Nanobody design against a sugar phosphate isomerase/epimerase

The target is a sugar phosphate isomerase/epimerase family protein from Actinomycetes.

Target sequence: TIVESPEELDRLMALTRIGFCPDTAHLAAGGGDPAALIRRYPDRVRHVHLKDLRRDPLEFLPLGVGQIDFADVRDALVESGYDGWLVVELDSYDGDPRDAAAHSKTFLDRLLATSGAADIRHHPGESR

Starting nanobody, numbered sequentially along the chain: QVQLVESGGGLVQAGDSLRLSCAASGRTSSINGMAWFRQAPGKEREFVAAIGLRRGSTYYADSVRGRFTISKDNAKNTVNLRMNSLKSEDTAIYYCAAILRRLPIILPDGGGADYWGQGTQVTVSS

Co-folded model of the target and the binder:
Amino acid sequence: TIVESPEELDRLMALTRIGFCPDTAHLAAGGGDPAALIRRYPDRVRHVHLKDLRRDPLEFLPLGVGQIDFADVRDALVESGYDGWLVVELDSYDGDPRDAAAHSKTFLDRLLATSGAADIRHHPGESR
Amino acid sequence: QVQLVESGGGLVQAGDSLRLSCAASGRTSSINGMAWFRQAPGKEREFVAAIGLRRGSTYYADSVRGRFTISKDNAKNTVNLRMNSLKSEDTAIYYCAAILRRLPIILPDGGGADYWGQGTQVTVSS
């Protein structure tokens, strides 16, 4: 379920016992703070969809190019004890998806190396 | 170092089921997630399904949700992919991947995975 505003999420969570799958860019576009929402409902996060954006005009971007504070998102996930999946969403990006994936991987390798995450191991077939 | 060996691939007809297995050996205590990816001829590798080894949390690509089930057997260090209602578009080489990162990442091309198996062919004839 994708929820576009923090008010819609709060209402849904109050009325149900469902988990939610925050999308960082969609929550931010709806006026929400993704990290704050993760901290507010730490036991109900099932997956996290990582997507970046900038505003005015609204544009979805590779991770680290836009305006989302992913360090705060990381910290919120670590604080909540989250051990699920981080899913990178690149389907709304207009450029070359291979470039976006490479850029996002580099950004995430750096981001997760600075707080509580295991070091990135090399892919076995990576030597070219 | 971790070694991954896939098994269970083969030739089947549309509508059939198959079960793939991925056995992990080596330093398996460092693995936090396992996933299946697939690559059809002439196409880019794409994500299929993933399972976290601590809590068993699962995540599926939209194209397989409801038809495929990923499961784990921690005692045997094995992850299985049960594939029901197979379609010709499921024809691909299926790769098992291991993810060591504590917060495991799914990238569409598999860039978050640390170790890969050699793959097993699944062919679905109409």

All structures and binding effects here are computed predictions, and none has been measured.

1. Problem: Suppose we drop S57N/L107Y. Would we miss a better binder? Solution: Yes, it is predicted to bind better than the starting design and becomes the reference. In CDR2, Asn57 keeps serine's backbone hydrogen bond to target Trp85. In CDR3, Tyr107 retains leucine's contacts with target Val88 and Lys105 and also reaches target Leu108. The broader ring plausibly covers more of that helix, though neither change is tested alone.

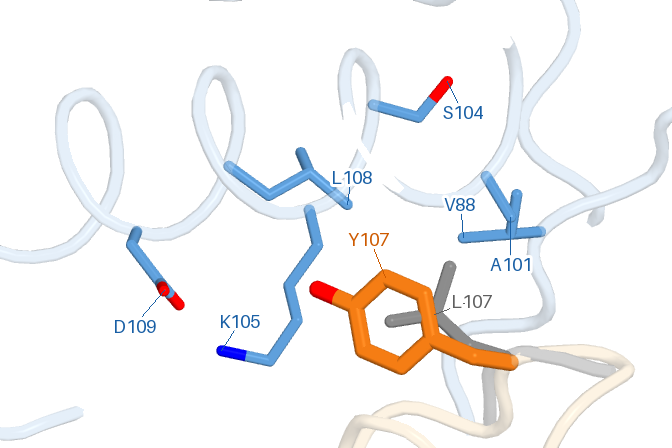
L107Y near target Val88, Lys105 and Leu108, with the old side chain gray, the new one orange and target residues blue. Dashes in these pictures mark polar contacts in a single prediction; the description keeps to bonds found in a majority of the models.

2. Problem: Would G52T/Y59H/G111H bind better or worse than the reference? Solution: Worse, by prediction. Thr52 and His111 replace glycines that hardly meet the target: the threonine packs against target residues 83 to 85, and the histidine hydrogen-bonds to target Asp109. However, His59 loses tyrosine's contact with target His49, and binder Arg55 and Arg101 lose their salt bridges to target Asp83 and Asp109. These losses may outweigh the gains.

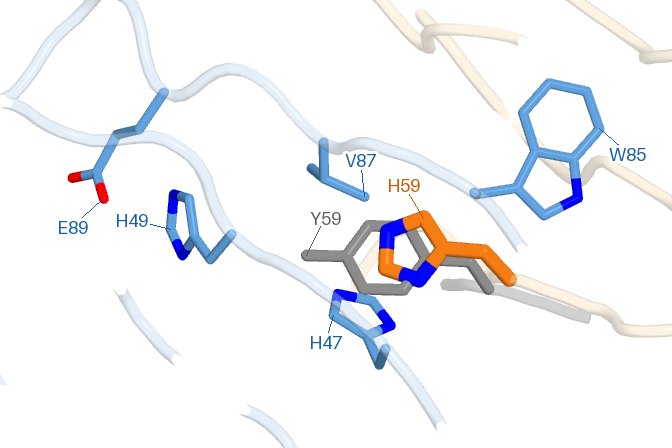
Y59H with target His47, His49, Trp85 and Val87.

3. Problem: Is A50Y/I51M an upgrade? Solution: No, it is a large predicted downgrade. In CDR2, Tyr50 keeps alanine's contact with target Trp85 and adds a hydrogen bond to the target's Asp83 backbone, while Met51 finds no stable partner. The nanobody shifts, losing its Arg55 salt bridge and Asn57 backbone bond. The ring may be too bulky for alanine's place.

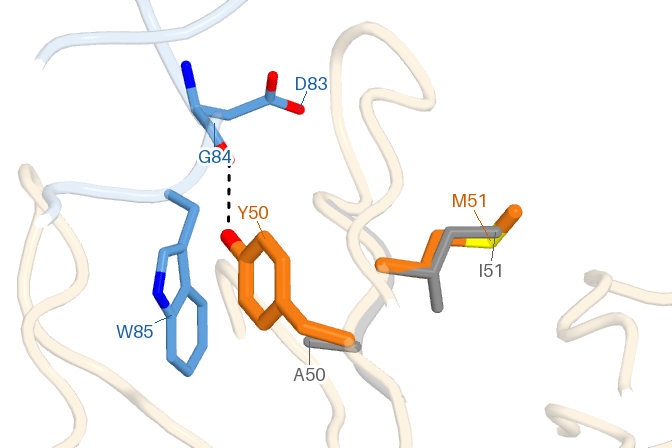
A50Y/I51M near target Asp83, Gly84 and Trp85, with the old binder overlaid on the new pose.

4. Problem: Would discarding R55Q/Y59K/Y107L cost us a better binder? Solution: No, predicted binding falls sharply, and the complex cannot be modelled reliably. The changes remove the charge that pairs with target Asp83, the ring lying on target His47, His49, Trp85 and Val87, and the ring reaching target Leu108. Any of these could matter.

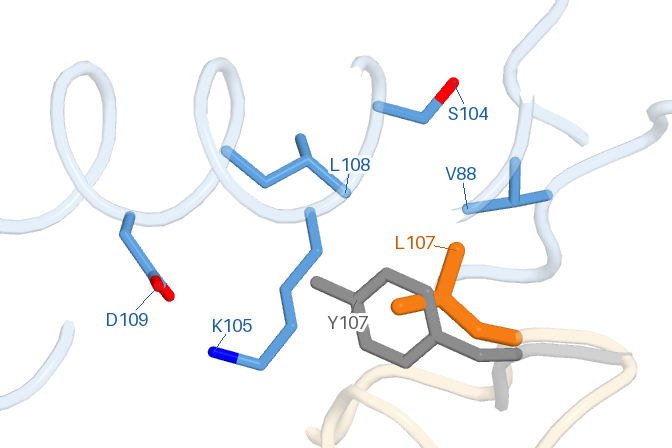
Y107L with target Val88, Lys105 and Leu108.

5. Problem: How does R101N/I106M compare with the reference? Solution: It is predicted to bind far worse, with no dependable placement on the target. In the reference's CDR3, Arg101 pairs with target Asp109, and Ile106 packs on target Trp85 and Val87 while bonding backbone to backbone with target Leu86 and Val88. Asparagine is short and neutral and methionine is flexible, so both anchors may suffer.

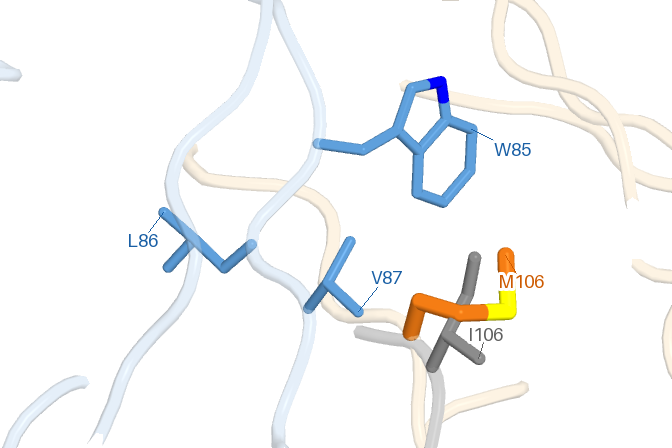
I106M with target Trp85, Leu86 and Val87.

6. Problem: Is T58D/R101Y/P108M an upgrade? Solution: No, the prediction is a steep downgrade. Asp58, like threonine, only grazes target Trp85. Met108 trades proline's packing on target Val88 for a backbone bond there and contacts with target Val87 and Glu89. Tyr101 hydrogen-bonds to target Lys105 and Asp109 but gives up arginine's salt bridge and its packing on target Leu112. The lost charge is a plausible cause, though not an isolated one.

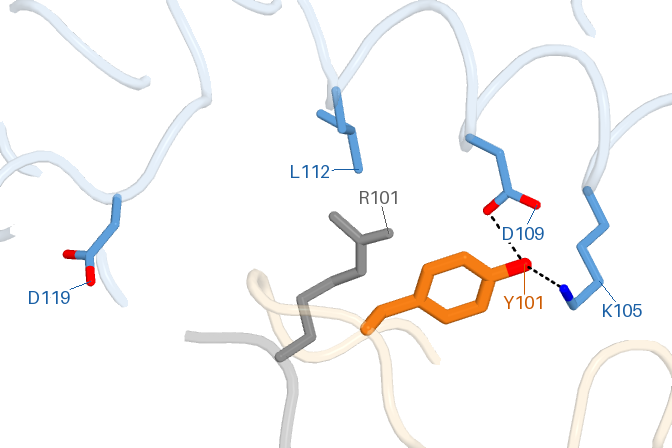
R101Y with target Lys105, Asp109 and Leu112.

7. Problem: If we set I106L aside, do we miss a better binder? Solution: No, predicted binding declines. Leu106 keeps isoleucine's packing and backbone bonds along target residues 85 to 88, so the contacts do not explain the result. Isoleucine branches next to the backbone, which may better support an extended, strand-like pairing.

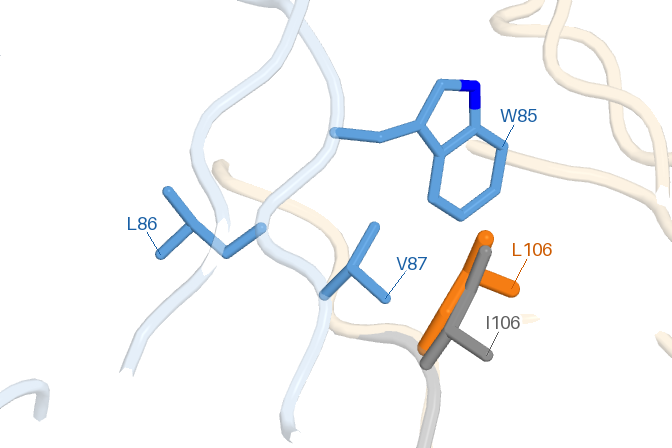
I106L with target Trp85, Leu86 and Val87.

8. Problem: Would N57Q/I99L/P108G bind better or worse than the reference? Solution: It is expected to bind worse. The longer Gln57 adds packing on target Trp85 and a hydrogen bond to the target's Asp83 backbone, while Leu99 meets that tryptophan as isoleucine does. Gly108 loses most of proline's contact with target Val88 and may also loosen CDR3.

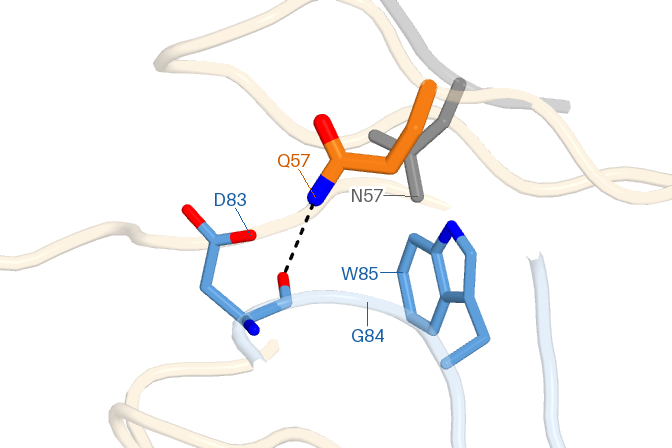
N57Q with target Asp83, Gly84 and Trp85.

9. Problem: Is G33E an upgrade? Solution: No, it is a severe predicted downgrade, and the binding geometry becomes uncertain. Gly33, in CDR1, sits at the edge of target Trp85. Glutamate probably brings bulk where there is little room, along with a charge unsuited to an aromatic neighbour.

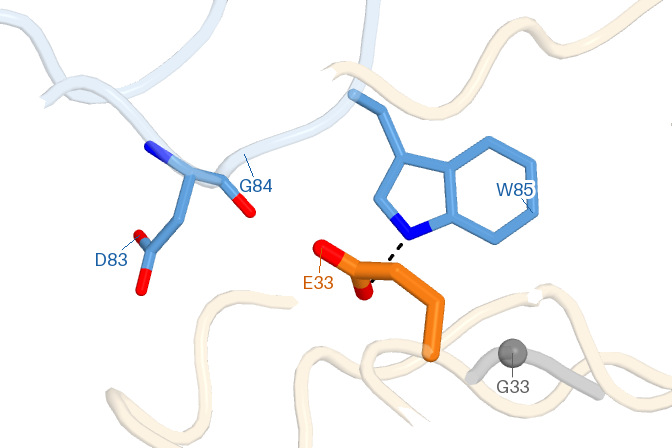
G33E with target Asp83, Gly84 and Trp85.

10. Problem: Would leaving out N57S/P104L/Y107A mean missing a better binder? Solution: No, modelled binding weakens. Ser57 adds a hydrogen bond to the target's Asp83 backbone, and Leu104 preserves proline's contacts with target Trp85 and Leu86. Ala107 still touches target Val88 but no longer reaches target Lys105 or Leu108. That lost coverage, or the loss of proline's rigidity, could be responsible.

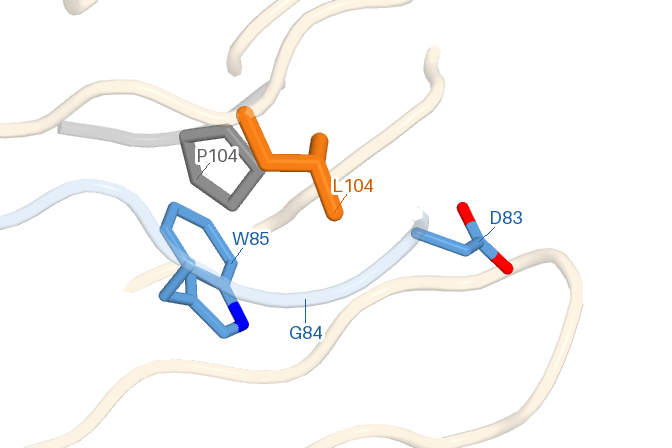
P104L with target Asp83, Gly84 and Trp85.

11. Problem: Would I51P bind better or worse than the reference? Solution: Better, by prediction, so it becomes the reference. Ile51 only brushes target Trp85, whereas the Pro51 backbone hydrogen-bonds to it. The nanobody shifts: its Leu53 settles on target Gly84 and Trp85 and its Arg54 on target Asp83, while its Arg55 salt bridge and Asn57 backbone bond disappear. Proline's constrained ring may hold CDR2 in a better-fitting shape.

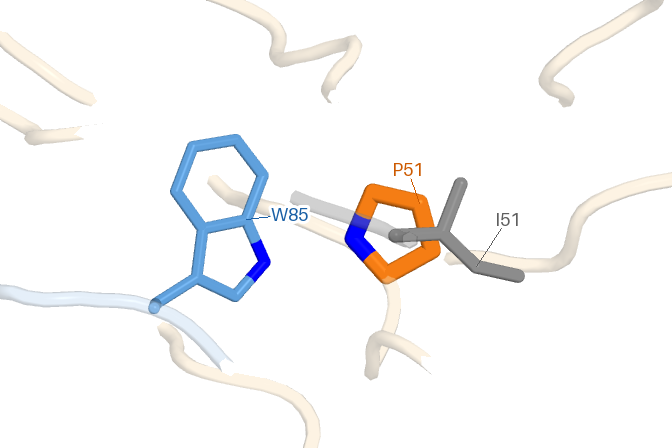
I51P with target Trp85.

12. Problem: Is I99F/I106L an upgrade? Solution: No, it is a predicted downgrade. Phe99 packs on target Trp85 as isoleucine does, Leu106 keeps its predecessor's contacts, and binder Ile105 gains target Leu112. Nothing there explains the decline, but I106L is unfavorable alone in step 7 and may be so again.

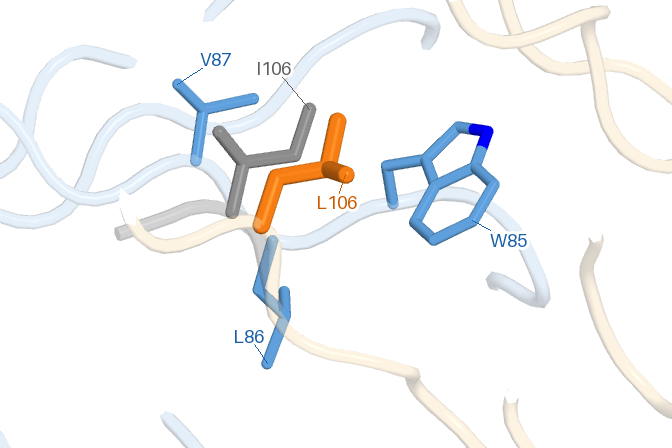
I106L with target Trp85, Leu86 and Val87.

13. Problem: Suppose we pass over D109K. Would we lose a better binder? Solution: No, predicted binding drops steeply. The binder's Asp109, in CDR3, just skims target Ala101, and lysine makes no lasting contact with the target. So small a difference in contacts leaves the drop unexplained.

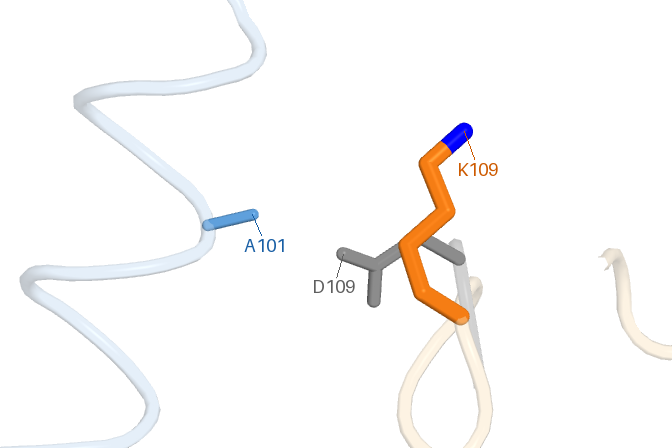
D109K with target Ala101.

14. Problem: How does L53S/D109K/G112F compare with the reference? Solution: It is predicted to bind better and becomes the reference. Ser53 exchanges leucine's packing for hydrogen bonds to the side chain and backbone of target Asp83, where binder Arg55 displaces Arg54 and its salt bridge. Phe112 covers target Ala101, Ala102 and Lys105, a helical patch that glycine scarcely reaches, although binder Tyr107 loses target Leu108. Lys109 now rests on target Glu89 and Pro97. Since D109K fares badly alone, the gain probably depends on one or both of its companions.

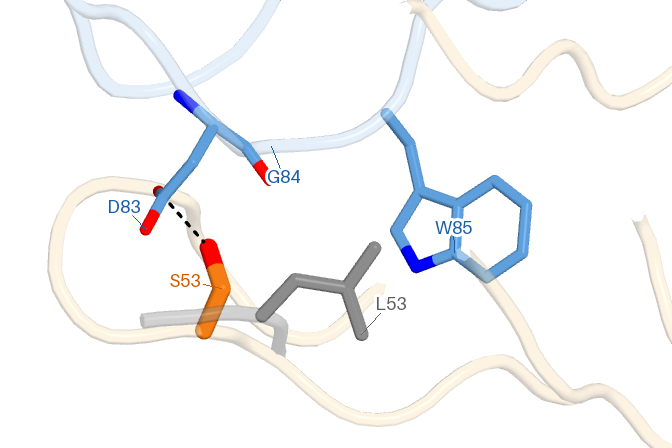
L53S with target Asp83, Gly84 and Trp85.

15. Problem: Is G33V an upgrade? Solution: No, it is a modelled downgrade. Val33 packs on target Trp85 more fully than glycine, but binder Ile105, Lys109 and Phe112 lose target Val88, Glu89 and Ala101, respectively. With glutamate also unfavorable here, the likely lesson is that added bulk disturbs the fit.

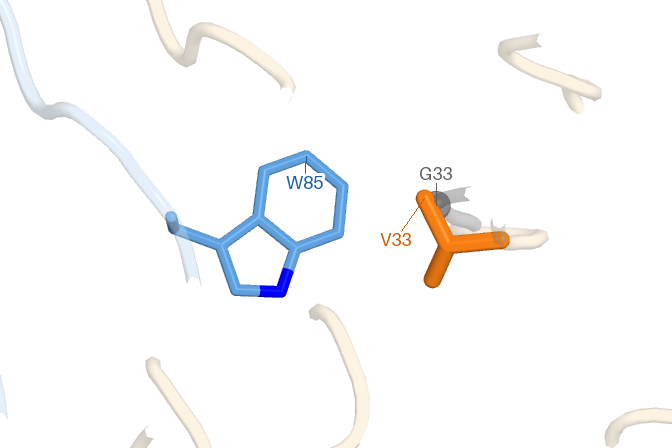
G33V with target Trp85.

16. Problem: Would dropping I106Y mean missing a better binder? Solution: No, predicted binding is far weaker. Tyr106 retains isoleucine's contacts, and neighbouring residues gain some, but binder Pro51 loses its bond to target Trp85 and binder Ile105 leaves target Val88. The ring may force the loops to rearrange. As with leucine, keeping the same partners does not ensure an equal fit.

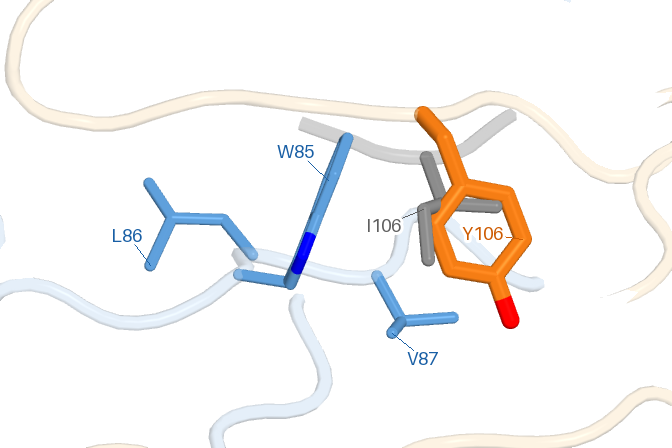
I106Y with target Trp85, Leu86 and Val87.

The best design comes from step 14 and carries I51P/L53S/S57N/L107Y/D109K/G112F. It is predicted to bind far better than the starting nanobody, and its interface is modelled with confidence.

Final sequence: QVQLVESGGGLVQAGDSLRLSCAASGRTSSINGMAWFRQAPGKEREFVAAPGSRRGNTYYADSVRGRFTISKDNAKNTVNLRMNSLKSEDTAIYYCAAILRRLPIIYPKGGFADYWGQGTQVTVSS

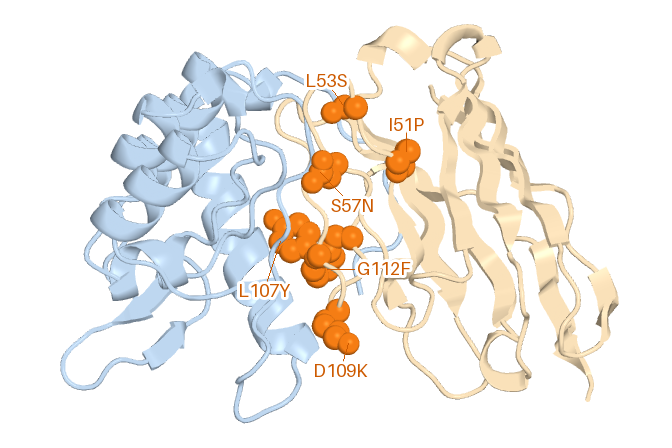
The final complex, with the target pale blue, the binder pale orange and side chains that differ from the start as orange spheres.

The predictions favor a binder built around target residues 83 to 89. Binder Pro104 and Ile106 pair backbone to backbone with target Leu86 and Val88, and isoleucine is the preferred side chain among those tried at 106. Target Trp85 is met by the binder's nonpolar Ala50, Ile99, Pro104 and Ile106 and by the Pro51 backbone. Target Asp83 takes hydrogen bonds from binder Ser53 and Arg55, while binder Tyr59 covers target His47 and Val87.

Around the target's helix, the favored design places aromatic rings at binder positions 107 and 112, both against target Lys105. It also pairs opposite charges: binder Arg101 with target Asp109, and framework Glu44 with target Arg98. Most of these preferences are inferred from contacts or combined changes, so they are less certain than those for Gly33, Pro51 and Ile106.

The predictions argue against replacing the binder's Gly33 or Ile106 and against making D109K alone. More tentatively, they discourage bulk at binder position 50 and the loss of Tyr59 or Arg101. Above all, they favor adding contacts only where the existing fit can accommodate them.